Engineer: How does a binder grip a site that combines exposed backbone, polar side chains and a greasy helix? The target is a Paenibacillus oxidoreductase molybdopterin-binding domain-containing protein.

Target sequence: MEIHVHDELNGAATFSVQEIAALAPGHFPITERVEGVSGKAFDWLSWYKAWCERQQGAPARIPTHLQVEAADEFQATVPWNQLDKALFLYAQENGEPLKKGFPIRLYVPDGSSECLNVKSVVAIRVLYDGAAGDEATYGYKNMVTPDELFKTIKK

Starting 88-residue minibinder: MREYRIEMVIEVDGEVVGREVLEIVVEEGVPIEFNPQVPVDSRELIKRIIRLIREILAYVVAGEIDLDEPQEFTRDGITITVIVHRLN

Folding the sequences together gives this model.
């Protein structure tokens, strides 16, 4: 299971769980930020800073949003100003892969909704031109042909 | 090929819960991707909203929609008001 990162300014990369966690400058028990959950985590904003350095520099602009996509195609789009304590859970306490929420889970402790605690994140997108506002948004990925759509209204 | 910009105002039980803009390209045999994002934190309600958006897109694809004027679509307490602009 791979995690795809797409940064609109700094490019794209694909990571294993081990690789994405290794880019982070530090790792800590998730219980430092989230009660009742066990495992190893890394800080999102610290990861993002390390990512920018790897991609050859600081971004010219501050991101507007983080978007994550789950394996079941659920999407959450989070304003950057909600991410001060955001983290990804990536392993059990013993270092083994997650049993639930594999490959990684987003937690947003100061977030506006529990829907922001997204399990099984397989894609991460950093956005710089998102709409103004303080509200997180949610959706599902959709892909359909014109013929498939046309059939929905002709029965 | 036909290109559209679709502006949407999404209401649930008479209250505006979100606004979205879609730009789609309609071409035979080519999948259309649309991933609307709404500030609704209920997965079930999100799915119902997306289902109604799919119905609206079906009318756009069929060429059975009025352009450049507001039109309302209502299903199960969800109302989406759309304005569809042809770009080409």
């Amino acid at each position: 299971m791979e995690i795809h990162v797409h940064d609109e300014l700094n490019g794209a990369a694909t990571f294993s769980v081990q690789e994405i966690a290794a880019l982070a400058p530090g790792h800590f028990p998730i219980t430092e930020r989230v009660e009742g959950v066990s495992g190893k985590a890394f800080d999102w904003l610290s990861w993002y800073k390390a990512w920018c350095e790897r991609q050859q520099g600081a971004p010219a602009r501050i991101p507007t949003h983080l978007q994550v996509e789950a394996a079941d195609e659920f999407q959450a789009t989070v304003p950057w100003n909600q991410l001060d304590k955001a983290l990804f859970l990536y392993a059990q306490e013993n270092g083994e892969p997650l049993k639930k929420g594999f490959p990684i889970r987003l937690y947003v402790p100061d977030g506006s909704s529990e829907c922001l605690n997204v399990k099984s994140v397989v894609a991460i997108r950093v956005l710089y031109d998102g709409a103004a506002g303080d509200e997180a948004t949610y959706g599902y990925k959709n892909m359909v042909t014109p013929d498939e759509l046309f059939k929905t209204i002709k029965k | 090929m036909r290109e559209y910009r679709i502006e949407m105002v999404i209401e649930v039980d008479g209250e505006v819960v979100g606004r979205e803009v879609l730009e789609i390209v309609v071409e035979e045999g080519v999948p259309i991707e649309f991933n609307p994002q709404v500030p609704v934190d209920s997965r079930e309600l999100i799915k119902r909203i997306i289902r109604l958006i799919r119905e609206i897109l079906a009318y756009v694809v069929a060429g059975e929609i009025d352009l450049d004027e507001p039109q309302e679509f209502t299903r199960d307490g969800i109302t989406i008001t759309v304005i569809v602009h042809r770009l080409n």

Analyst: It pairs a strand and loop with the target's backbone and lays its first helix across the hydrophobic residues. Every structure and outcome here is computed, and none is measured. Each step is compared with the baseline, the best design so far, and only improvements carry forward.

Engineer: Is Asp41Ile in the binder an upgrade?

Analyst: No, a large predicted downgrade. This loop aspartate hydrogen-bonds to target Ser113 and rests against Cys115 and Tyr138. Isoleucine's side chain cannot make that bond, which may be why no reliable complex emerges.

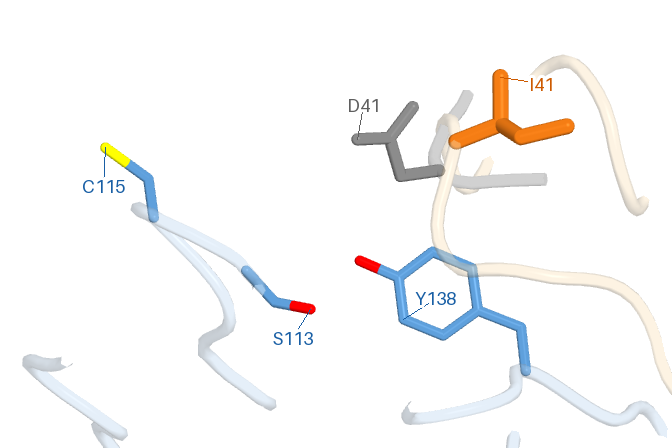
Asp41Ile is shown with the old side chain gray, the new one orange, and target Ser113, Cys115 and Tyr138 blue. Only one of the repeated predictions is pictured each time, with dashes for its possible hydrogen bonds; the description keeps to bonds found in a majority of the models.

Engineer: Is binding diminished with Pro31Leu and Ile46Lys?

Analyst: Yes, sharply diminished in the prediction, and the binder's placement becomes uncertain. Loop residue Pro31 normally touches target Met143, while helical Ile46 covers target Tyr138, Gly139 and Tyr140. Burying a charge there could be costly, though either mutation may be responsible.

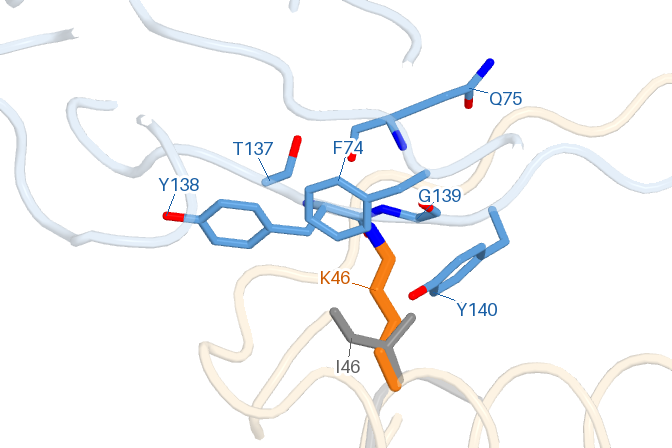
Ile46Lys is overlaid on the earlier pose beside target Tyr138, Gly139 and Tyr140.

Engineer: I'm curious whether Glu33Gln with Glu55Asp holds the target more firmly.

Analyst: No, less firmly, as modelled. Strand position 33 still touches target Met143, and helix position 55 remains peripheral. Nearby, binder Ile32 loses target Pro146, and binder Phe34 loses target Val144 and one hydrogen bond to Asn142, suggesting a loosened strand.

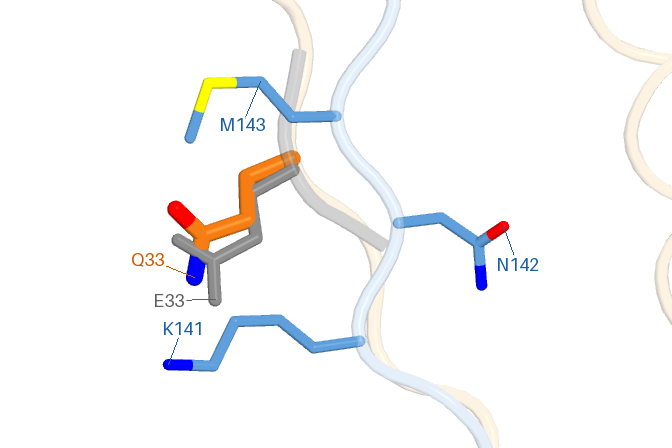
Glu33Gln appears beside target Lys141, Asn142 and Met143.

Engineer: What happens to affinity with Lys47Arg and Glu55Ser?

Analyst: Predicted affinity falls. On the helix, arginine keeps lysine's contact with target Tyr140 and adds a hydrogen bond, while position 55 still only grazes target Ile153. Binder Phe34 loses target Val144, but the cause of the decline is unclear.

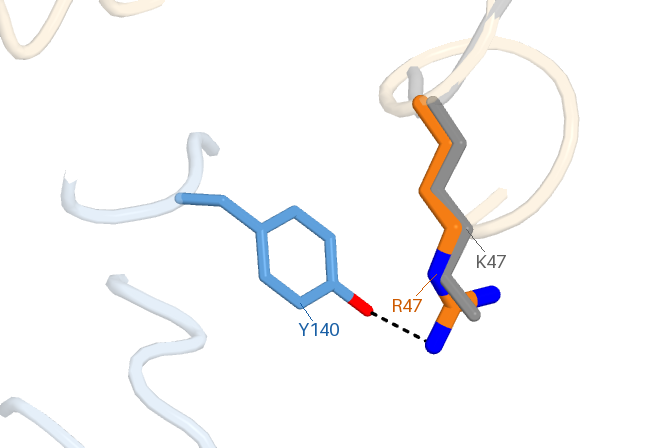
Lys47Arg appears beside target Tyr140.

Engineer: Evaluate Val38Thr with Val40Tyr: better binder, worse or equivalent?

Analyst: A worse binder, by prediction. Both loop positions meet target Tyr138 as before, 38 through a backbone hydrogen bond and 40 only faintly. Elsewhere, some contacts form, but packing is lost at target Thr137, Val144 and Pro146, possibly a poor exchange.

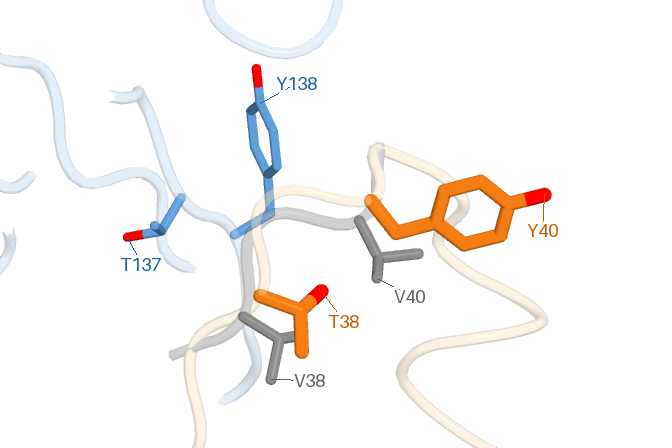
Val38Thr and Val40Tyr appear with target Thr137 and Tyr138.

Engineer: Should I expect Ile32Glu, Phe34Arg and Ala58Arg to boost binding?

Analyst: No, expect a steep decline, with no dependable binding geometry. In the baseline, strand residues Ile32 and Phe34 pair with the backbone of target Val144 and Asn142, and helical Ala58 meets target Leu149 and Ile153. Three new charges probably suit this largely nonpolar surface poorly.

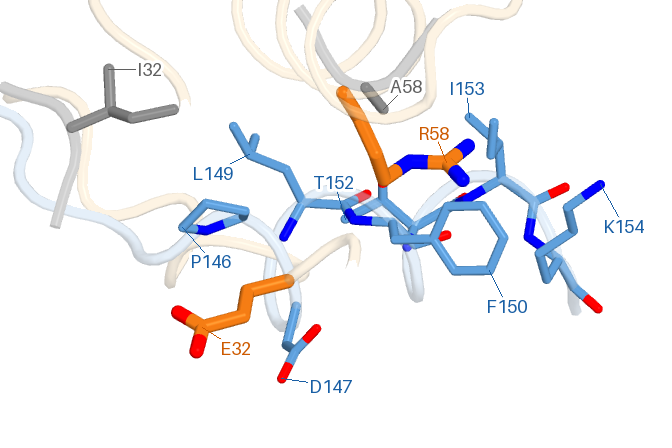
Ala58Arg and Ile32Glu are overlaid on the earlier pose near target Pro146, Leu149 and Ile153.

Engineer: Is the next step, Ile6Val with Asn35Ser, an upgrade?

Analyst: Yes, a predicted upgrade, and the new baseline. Strand position 6 has no steady target contact either way. In the loop, the smaller serine gives up asparagine's contact with target Lys141 and bond to the Asn142 backbone, while binder Arg54 gains a hydrogen bond to Asn142. That trade may help, but neither mutation is tested alone.

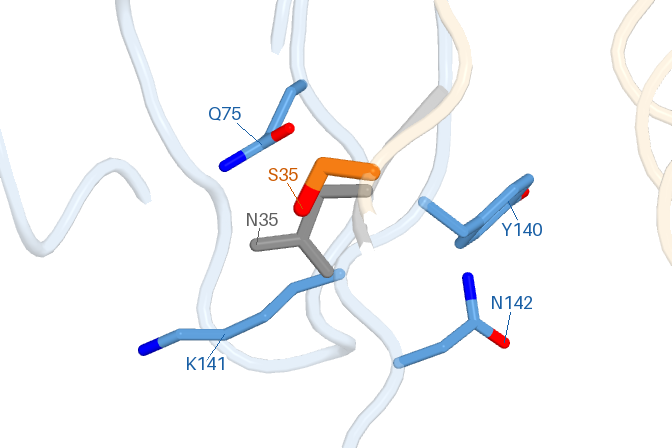
Asn35Ser appears among target Gln75, Tyr140, Lys141 and Asn142.

Engineer: Is binding diminished with Glu33Asp, Ile50Leu and Ala62Lys?

Analyst: Yes, predicted binding is greatly diminished. Asp33 retains target Met143. On the helix, Leu50 swaps target Gly139 for Asn142, and Lys62 reaches target Ile153 as well as Phe150. Among other shifts, binder Gln37 loses its hydrogen bonds to target Gln75 and Thr77, which may outweigh the gains.

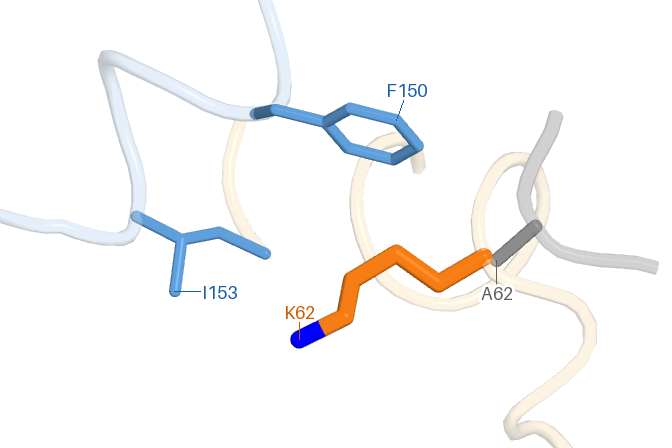
Ala62Lys appears beside target Phe150 and Ile153.

Engineer: Do Phe34Leu and Ile46Glu leave the target bound more firmly?

Analyst: No, far less firmly in the prediction, which finds no convincing arrangement. Leucine removes the aromatic ring lying against target Asn142, and glutamate puts a charge over target Tyr138 to Tyr140. As with lysine, the cost of shedding water is a plausible contributor.

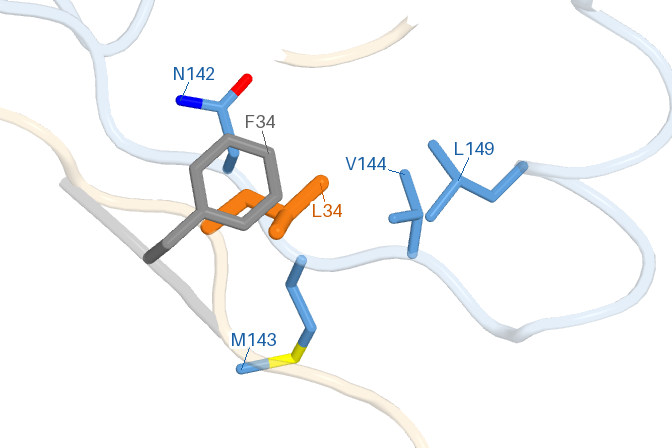
Phe34Leu is overlaid on the earlier pose near target Asn142, Val144 and Leu149.

Engineer: What happens to affinity with Phe34Gly and Arg54Met?

Analyst: Computed affinity falls steeply, and the pose becomes unreliable. Both original residues hydrogen-bond to target Asn142. Glycine may make the strand too flexible, while methionine removes a polar partner from the helix; their shares cannot be separated.

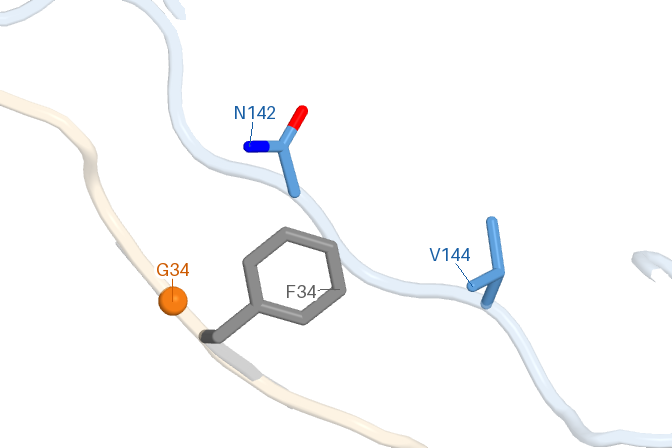
Phe34Gly appears with target Asn142 and Val144.

Engineer: Evaluate Pro39Lys: better, worse or equivalent?

Analyst: A better binder, as predicted, so it joins the baseline. The loop proline rests against target Glu135 and Thr137. Lysine gives up Thr137 but adds a salt bridge to Glu135, the likely source of the gain.

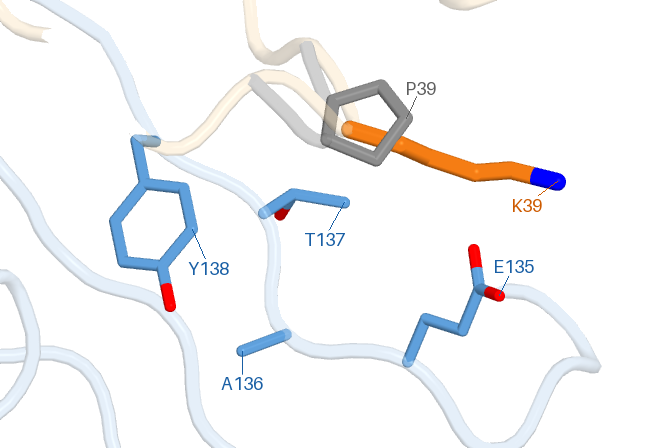
Pro39Lys appears beside target Glu135 and Thr137.

Engineer: Should I expect a boost from Ser35Asn, Val40Arg and Arg54Met?

Analyst: No, expect a decline. Asn35 touches target Lys141 and bonds to Gln75, while position 40 stays marginal. Met54 keeps arginine's contact with target Leu149 but loses its bond to Asn142. Binder Asp41 also lets go of target Ser113, and either loss could matter.

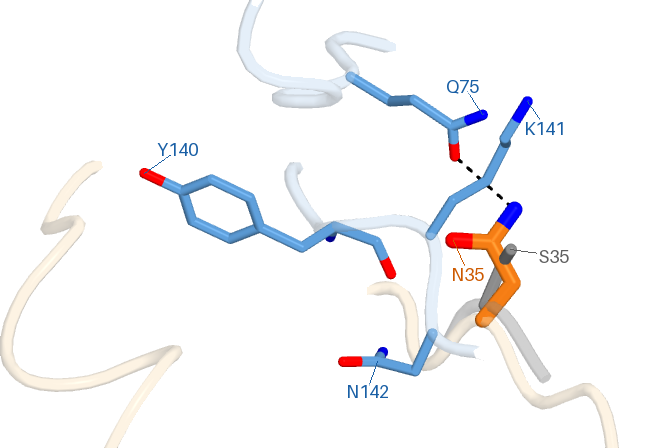
Ser35Asn appears among target Gln75, Lys141 and Asn142.

Engineer: Is Phe34Thr with Ile46Thr an upgrade?

Analyst: No, a predicted downgrade. Thr34 preserves the backbone pairing with target Asn142, and Thr46 still covers target Tyr138 to Tyr140. Smaller, more polar side chains probably bury less hydrophobic surface, and binder Asp41 also loses target Tyr138.

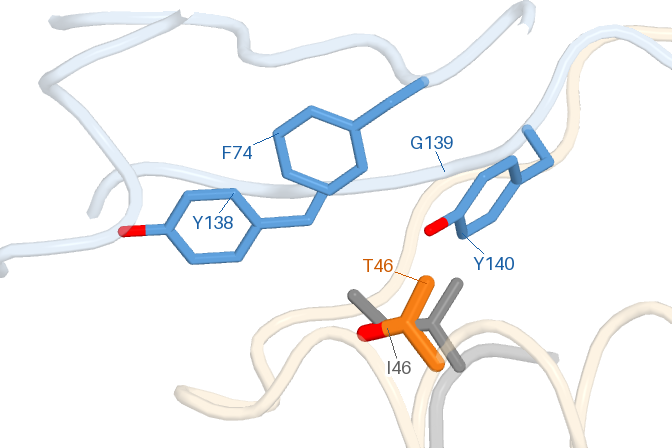
Ile46Thr appears with target Phe74, Tyr138, Gly139 and Tyr140.

Engineer: Is binding diminished with Val38Leu, Lys39Tyr and Ala58Gly?

Analyst: No, predicted binding is enhanced, and all three enter the baseline. Leu38 keeps the backbone bond to target Tyr138. Tyr39 lies against target Glu135 and Thr137, so the salt bridge appears dispensable. Gly58 touches the target less than alanine does, but may let the helices approach: binder Arg54 gains a backbone hydrogen bond with target Thr152, and binder Val61 reaches target Leu149. Binder Gln37 also gains a bond to target Thr137. No single mutation can take the credit.

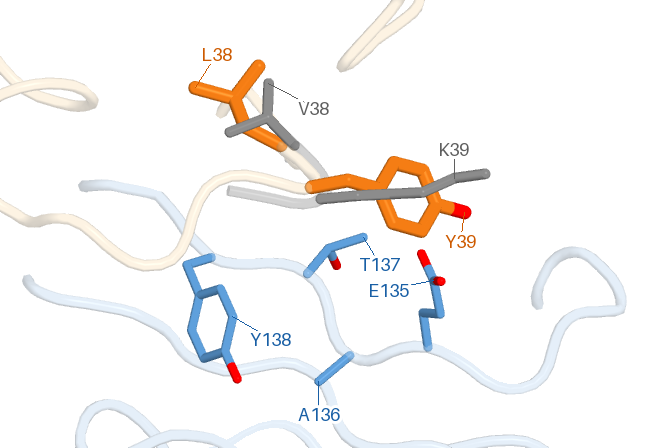
Lys39Tyr and Val38Leu appear with target Glu135, Thr137 and Tyr138.

Engineer: I wonder whether Gln37Phe with Val40Gln holds the target more firmly.

Analyst: No, much less firmly by prediction, with no trustworthy pose. Loop residue Gln37 hydrogen-bonds to target Gln75, Thr77 and Thr137, which a phenyl ring cannot do. Val40 only skims target Tyr138, making position 37 the likelier cause.

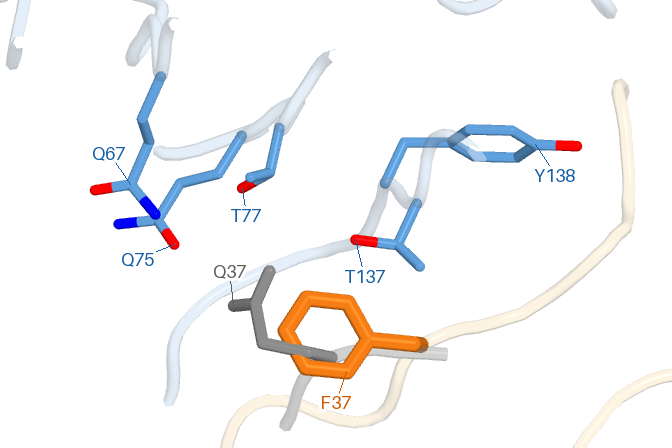
Gln37Phe appears among target Gln75, Thr77 and Thr137.

Engineer: What happens to affinity with Lys47Ile?

Analyst: Modelled affinity falls. Both side chains touch target Tyr140, so the contacts do not explain it. Lysine's slender, flexible chain may simply fit the ring better.

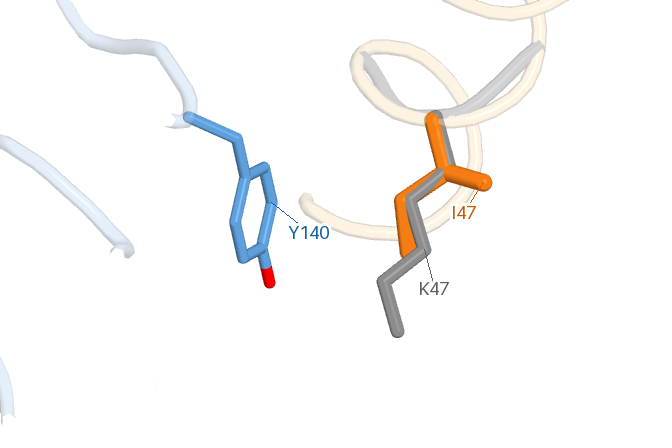
Lys47Ile appears beside target Tyr140.

Engineer: Evaluate Glu33Arg: better, worse or equivalent?

Analyst: A worse binder in the prediction. Contact with target Met143 persists, but binder Gln37 loses its bond to target Thr137, and binder Asp41 loses target Cys115. The charge reversal may shift how the binder sits.

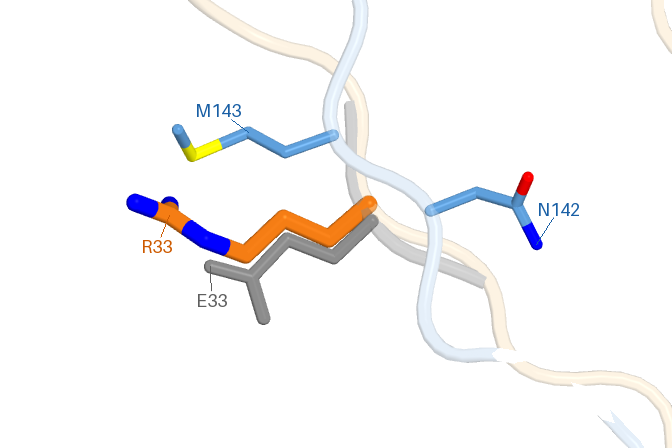
Glu33Arg appears beside target Asn142 and Met143.

Engineer: Should I expect Leu38Val, Ile50Glu and Arg54Ile to boost binding?

Analyst: No, expect a decline. Val38 keeps the backbone bond to target Tyr138. Glu50 adds hydrogen bonds to target Tyr140 and Asn142, perhaps too little to repay burying its charge. Ile54 touches target Leu149 and Thr152 but loses the bond to the latter, and binder Phe34 loses one to target Asn142.

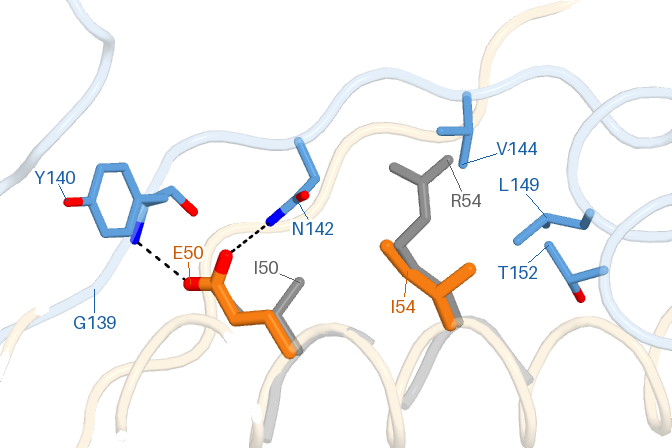
Arg54Ile and Ile50Glu appear with target Tyr140, Asn142, Leu149 and Thr152.

Engineer: Which design is best overall?

Analyst: The one carrying Ile6Val, Asn35Ser, Val38Leu, Pro39Tyr and Ala58Gly relative to the start. It is predicted to bind far better, with a confidently modelled interface.

Final sequence: MREYRVEMVIEVDGEVVGREVLEIVVEEGVPIEFSPQLYVDSRELIKRIIRLIREILGYVVAGEIDLDEPQEFTRDGITITVIVHRLN

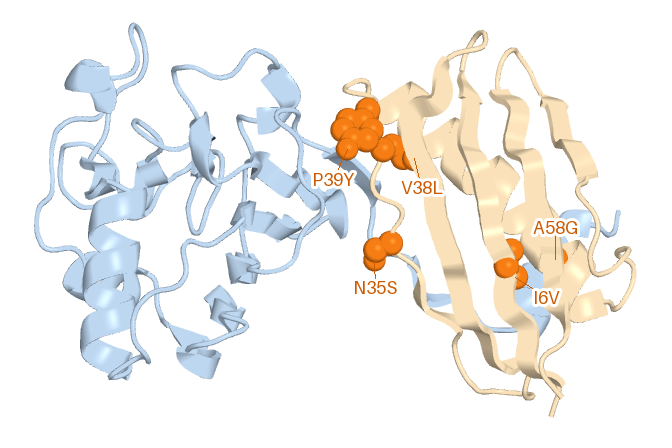
The final complex shows the target pale blue, the binder pale orange, and side chains changed from the start as orange spheres.

Engineer: What does this target want from a binder?

Analyst: The predictions favor backbone pairing from binder positions 32, 34 and 38 to target Val144, Asn142 and Tyr138. They favor polar anchors alongside: Gln37 for target Gln75, Thr77 and Thr137, and Asp41 for target Ser113. Binder Arg43 forms a salt bridge with target Asp72, though no step tests it.

For packing, they favor binder Phe34 on the strand, with Ile46, Lys47 and Ile50 around target Tyr140. Lysine or tyrosine at 39 suits target Glu135. Against the target's helix, the best design uses Arg54, a tiny residue at 58 and mostly hydrophobic neighbors.

They disfavor charges at binder positions 32, 34, 46, 50 and 58, nonpolar replacements for the polar anchors, and the substitutions tried at Glu33, although much of that evidence comes from combined mutations. An extra hydrogen bond does not by itself ensure better predicted binding.